User: The target is the flagellar assembly factor FliW from Bacillaceae: MVIQTKYHGEMNLDEKEVLHFPSGIPGFLEEKKFVLVPLDHNSPFVILQSIRSADLGFVVVNPFDFTQEYEFKLSDGEKERLQIEDNFSISVYTILTLKEPFEESTVNLQGPIIINENKKLAKQIILSDSTYTTKHKLFIEKTAK

The starting design is a 68-residue minibinder: QSREIGLLPGSNFIDPEDFVAEYNSLGYDLEFKDEYRFGNWLIYVVYDKKSDEYLLYSRPLTEEELKQ

Co-folded model of the target and the binder:
């Protein structure tokens, strides 16, 4: 299938790669289909790109690449809605807000995106009982002058 | 106040000067601004004087950098 994307222009994608968000994403409830497209093959940044809306692409990362302390349990209701039968087929991503100066950039640790890789079902959940925030500073260190 | 920052693909540039030169040959007017470590990656922030936009590009750490 051919789609228009925010960062990669026109792309030809396998329909098997499409992720289904039955509830959409908060703020974008009618956006039901996305694809994950790495910014490039060496980047930590992945784009959660809307299939229908070229200008809609969330910048996401795997949070476990940047902090080992991030953890949560999925409720039985969320596991049921995502048809999760075991933990080996789950991927987790978190949405970034990238800013200048870069130190003001944030990651939404309260609202991770959970993907059942076998079913290609996904949802942004809300960790309302946690201490995580939607605007956690990135785990970065300024290096050069 | 903080501004939104954009992304540029930059998959094989170890040296930010090479990244800047490549994009400037394509009609950009980039200036290097800052460098950050983010996990096992370096993040470079550049400013495009032509569009008045901040942009970022990343690369993995080299084996030598990982030893640090």
């Amino acid at each position: 299938m051919v789609i228009q994307t925010k960062y990669h222009g026109e792309m030809n994608l396998d329909e098997k790669e499409v992720l289904h968000f039955p509830s959409g994403i908060p703020g974008f409830l009618e956006e039901k289909k996305f694809v994950l497209v790495p910014l490039d093959h060496n980047s930590p940044f992945v784009i959660l790109q809307s299939i229908r809306s070229a200008d809609l692409g969330f910048v996401v990362v795997n949070p476990f690449d940047f902090t080992q302390e991030y953890e949560f349990k999925l409720s039985d209701g969320e596991k049921e809605r995502l048809q999760i039968e075991d933990n080996f087929s789950i991927s987790v991503y978190t949405i970034l807000t990238l800013k200048e100066p870069f130190e003001e950039s944030t990651v939404n640790l309260q609202g991770p995106i959970i993907i059942n890789e076998n079913k290609k079902l996904a949802k942004q959940i809300i960790l309302s009982d946690s201490t995580y925030t939607t605007k956690h500073k990135l785990f970065i260190e300024k290096t050069a002058k | 106040q903080s501004r939104e920052i954009g992304l540029l693909p930059g998959s094989n540039f170890i040296d930010p000067e090479d990244f800047v030169a490549e994009y400037n040959s394509l009609g950009y007017d980039l200036e290097f601004k800052d460098e950050y470590r983010f996990g096992n990656w370096l993040i470079y922030v550049v400013y495009d004087k032509k569009s008045d936009e901040y942009l970022l590009y990343s690369r993995p750490l080299t084996e030598e950098e990982l030893k640090q």

Where do they meet?

Expert: The site includes a hydrophobic patch on the target, around F45, F66, L98 and F102, bordered by loops. The binder covers it with a three-stranded sheet and its N-terminal loop, while its first strand pairs with target E141 and T143. Every structure and outcome here is a prediction, with no binding measurements behind it.

User: What does L8Y do in the binder's N-terminal loop?

Expert: The variant ranks lower than the parent sequence. Leucine only grazes target L39, and tyrosine merely brushes L39 and D40. Elsewhere, binder W41 loses its hydrogen bond to the backbone of target N42, although F38 and I43 gain contact with target P44. The ring itself offers no clear explanation.

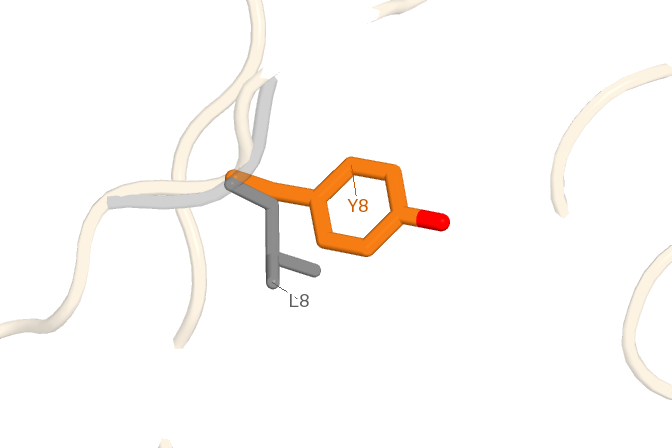
L8Y, with the old side chain in gray and the new in orange; target residues, blue in these close-ups, are too distant to appear here. Dashes in these pictures mark polar contacts in a single prediction; only those that persist from model to model count as bonds in the text.

User: And R37N, in the first strand?

Expert: It ranks about level with the parent sequence, so R37 stays. Both residues hydrogen-bond to target E141 backbone to backbone, which probably makes the side chain secondary.

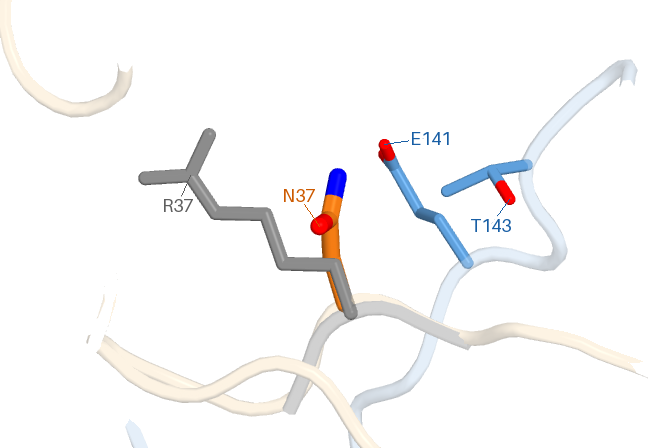
R37N beside target E141 and T143.

User: What about N12Q, in the loop?

Expert: This variant ranks higher and becomes the parent sequence. Asparagine lightly touches target H41, whereas the longer glutamine makes no lasting contact with the target. The contacts do not explain the gain.

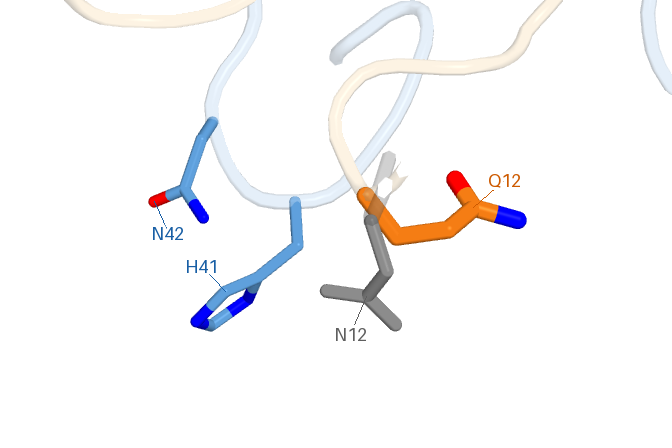
N12Q near target H41 and N42.

User: How does Y36E fare in the first strand?

Expert: It ranks far lower. Tyrosine lies against target F102, E103, I140, E141 and K142, and hydrogen-bonds to E103. Glutamate keeps only the F102 contact and brings a negative charge close to E103. Binder D34 also loses its salt bridge to target K142, and E35 its backbone pairing with T143. Losing the ring and adding repulsion plausibly loosens this whole edge.

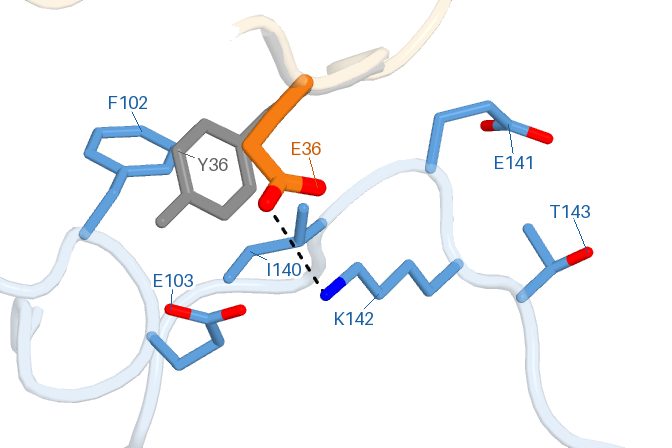
Y36E among target F102, E103 and I140 to T143.

User: What happens with D48E, in the second strand?

Expert: The ranking is essentially unchanged, and D48 remains. Neither acid has a persistent contact with the target, and the charge is the same.

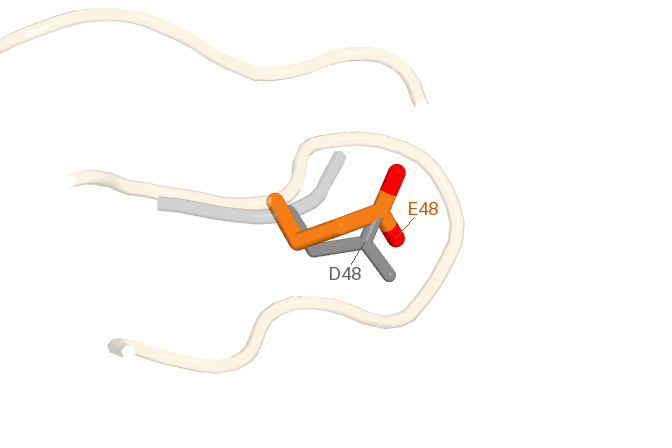
D48E, with no target residue near enough to show.

User: And R3K, near the N-terminus?

Expert: It ranks much like the parent sequence and is not carried forward. Lysine preserves both the positive charge and the backbone hydrogen bond with target E100, an interaction that needs no particular side chain.

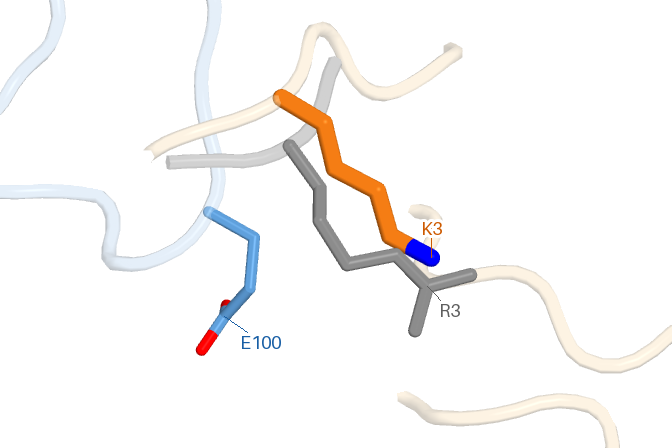
R3K next to target E100.

User: What does I5V do in the same loop?

Expert: The variant ranks lower. Isoleucine rests against target L98 and K99 and makes a backbone hydrogen bond with L98. Valine still touches both, and E100 too, but the bond disappears. Binder L56 also trades target F45 for L98. The shorter side chain may seat the loop differently.

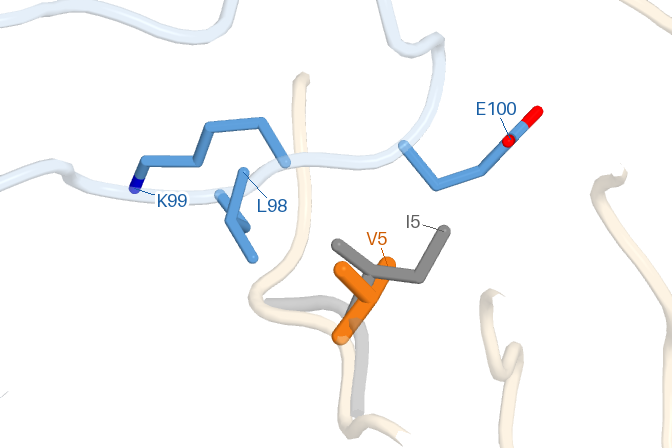
I5V against target L98, K99 and E100.

User: How does L8Y do now that Q12 is present?

Expert: This time it ranks about the same as the parent sequence, which keeps L8. Either residue only skims target L39. Binder L7 loses contact with target Y7, and binder S58 its hydrogen bond to S43, at no evident cost. Tyrosine brings no benefit in either background.

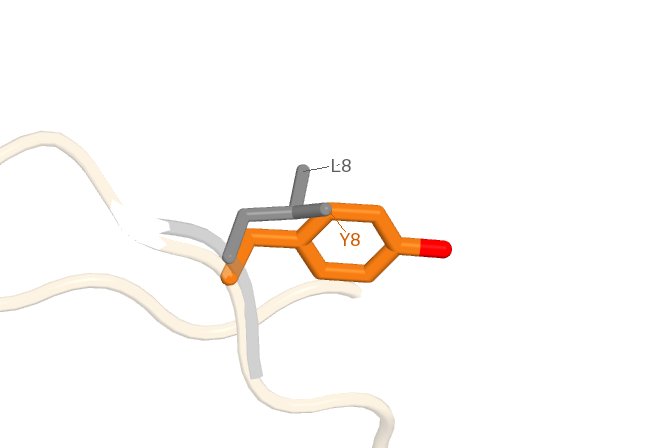
L8Y in the Q12 background, with no target residue within drawing range.

User: What about I43W, in the second strand?

Expert: That ranks much lower. Isoleucine sits against target F45 and F102, and tryptophan additionally reaches F66, L96 and L138. However, binder W41 and S58 lose their hydrogen bonds to target N42 and S43, and Y36 loses contact with E141. The bulky ring probably shifts the sheet, so touching more residues need not mean a better fit.

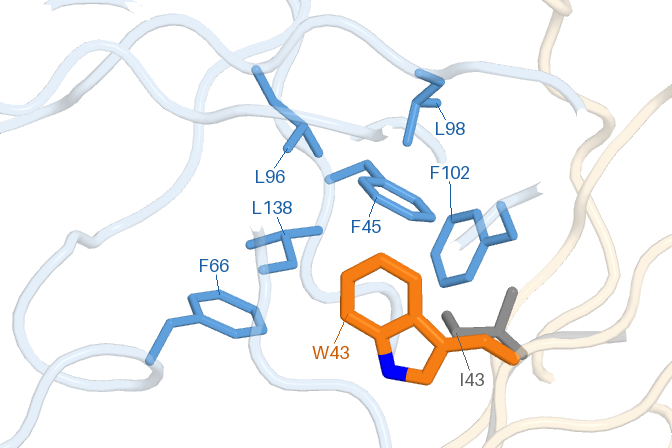
I43W among target F45, F66, L96, L98, F102 and L138.

User: And S2H/R3Y/E35Q together?

Expert: The combination ranks far below the parent sequence. In the loop, H2 keeps serine's contacts with target K99 and E104, and Y3 keeps the backbone bond with E100. In the first strand, Q35 still pairs with target T143 but loses a further hydrogen bond from its backbone to that residue. These small differences hardly explain the drop, and no substitution can be singled out.

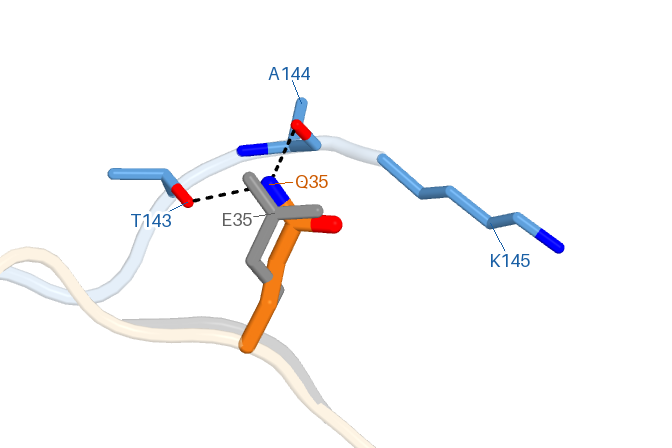
E35Q beside target T143, A144 and K145.

User: What does L56F do in the third strand?

Expert: It ranks lower. Leucine meets target F45 and F102, and phenylalanine adds L98. Meanwhile binder L7 loses its own contact with L98, and S58 loses target P44. The larger ring may be crowding its neighbours.

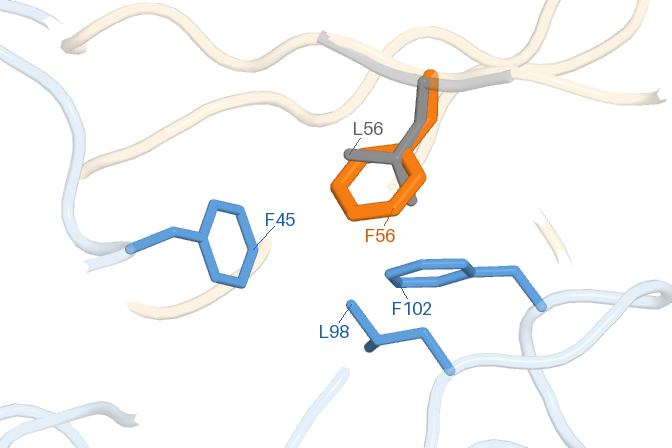
L56F facing target F45, L98 and F102.

User: How about R3N/E4M/Y54W?

Expert: This variant ranks higher, and all three substitutions enter the parent sequence. N3 retains the backbone bond with target E100. Where E4 only grazed target L98 and K99, methionine settles against T97. In the third strand, W54 lies against E100 as tyrosine did. Binder I5 gains target E100 and F102, and V45 gains F102, while S2 loses E104. Closer nonpolar packing around this target loop may be responsible, but the credit belongs to the set.

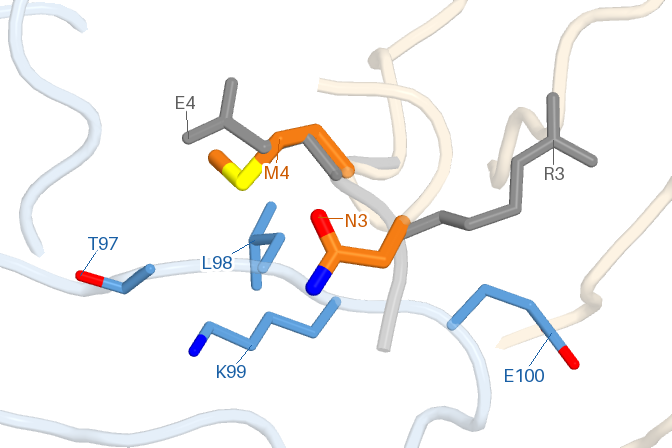
R3N/E4M along target T97, L98, K99 and E100.

User: What happens with Y36L?

Expert: The variant ranks far lower. Leucine keeps contact with target F102, E103, I140 and K142, but loses E141 and the hydrogen bond to E103. Binder F38 also loses target F45, and I5 loses E100 and F102. Leucine adds no charge, so repulsion cannot account for both results at this position. Tyrosine's ring and hydroxyl seem to be what suits it.

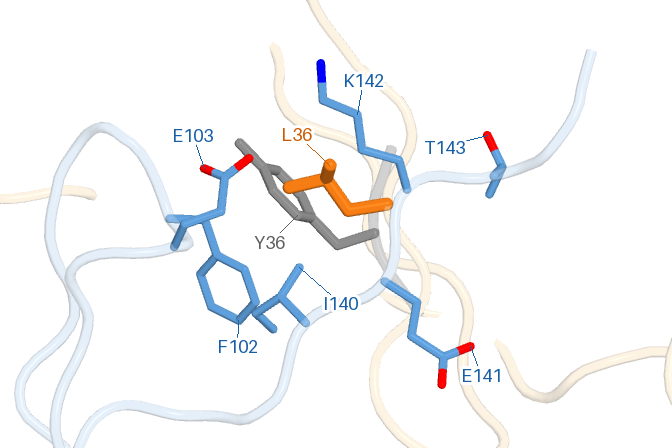
Y36L with target F102, E103 and I140 to T143.

User: And P9W, in the loop?

Expert: It ranks much lower than the parent sequence. Proline lies against target D40. Tryptophan keeps that contact, reaches target Y7 and H8, and hydrogen-bonds to the backbone of L39. Those additions do not explain the fall, though proline's rigid ring may help shape the loop.

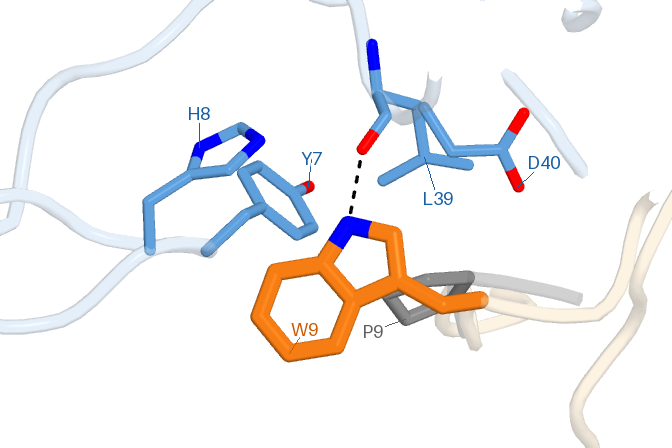
P9W near target Y7, H8, L39 and D40.

User: How does L56F fare alongside N3, M4 and W54?

Expert: Again it ranks lower. Phenylalanine keeps target F102 but exchanges F45 for L98 and K99. Binder N3 and I5 lose their backbone bonds with target E100 and L98, and M4 leaves T97. In both backgrounds, the ring appears to intrude where the binder's N-terminal loop meets the target.

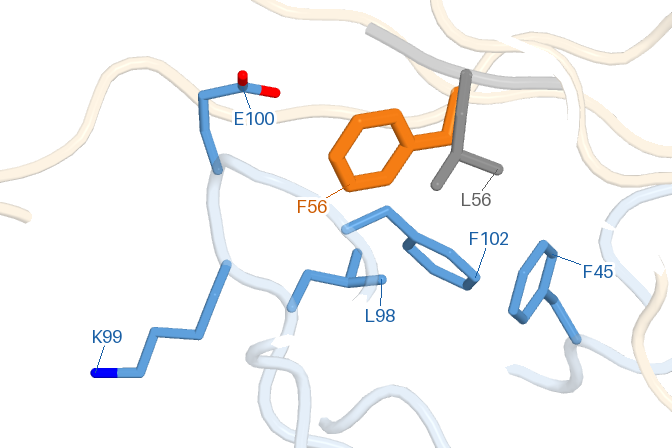
L56F among target F45, L98, K99, E100 and F102.

User: What about R37N/V45Q/L56Q, across the sheet?

Expert: This ranks far lower, and no reliable arrangement of the complex is predicted, so new contacts cannot be described. In the parent sequence, R37 pairs with target E141, V45 touches target F102, and L56 touches target F45 and F102. R37N alone was neutral earlier, which casts suspicion on placing polar glutamines against those aromatic rings, though neither is examined alone.

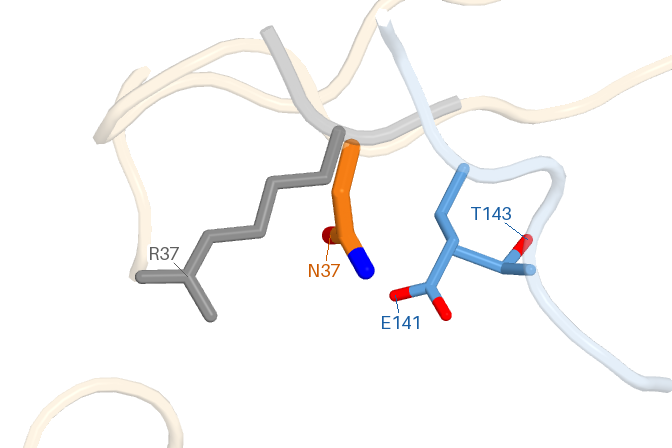
R37N with target E141 and T143.

User: Which design comes out best overall?

Expert: The one carrying R3N/E4M/N12Q/Y54W, which ranks higher than the start and has a confidently predicted interface: QSNMIGLLPGSQFIDPEDFVAEYNSLGYDLEFKDEYRFGNWLIYVVYDKKSDEWLLYSRPLTEEELKQ

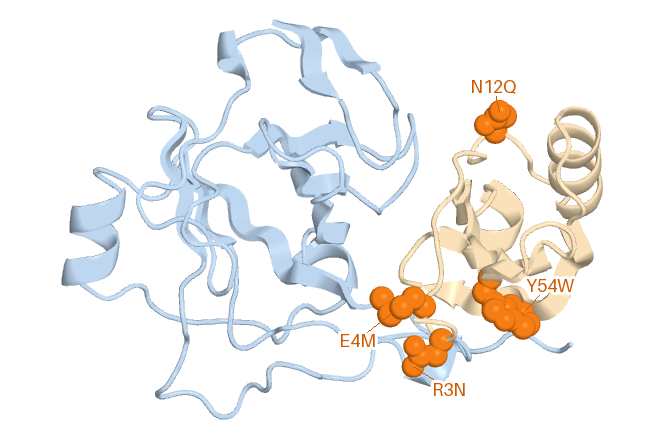
The final complex, with the target in pale blue, the binder in pale orange and side chains that differ from the start as orange spheres.

User: So what does this target want from a binder?

Expert: The predictions favor medium-sized nonpolar side chains against target F45 and F102, as supplied by binder I43 and L56, with V45 alongside. At the edge they favor Y36, combining broad ring contact with a hydrogen bond to target E103. In the loop they favor I5 against target L98, and P9. Q12 helps for unclear reasons, and N3, M4 and W54 help as a group.

Binder L7, F38 and W41 also cover hydrophobic target residues, and D34 forms a salt bridge with K142, but none is varied here. Positions 3 and 37 bond through their backbones and tolerate the single substitutions tried.

The predictions argue against larger aromatics at 9, 43 and 56, shortening I5 to valine, replacing Y36 with glutamate or leucine, and probably polar side chains over the hydrophobic patch.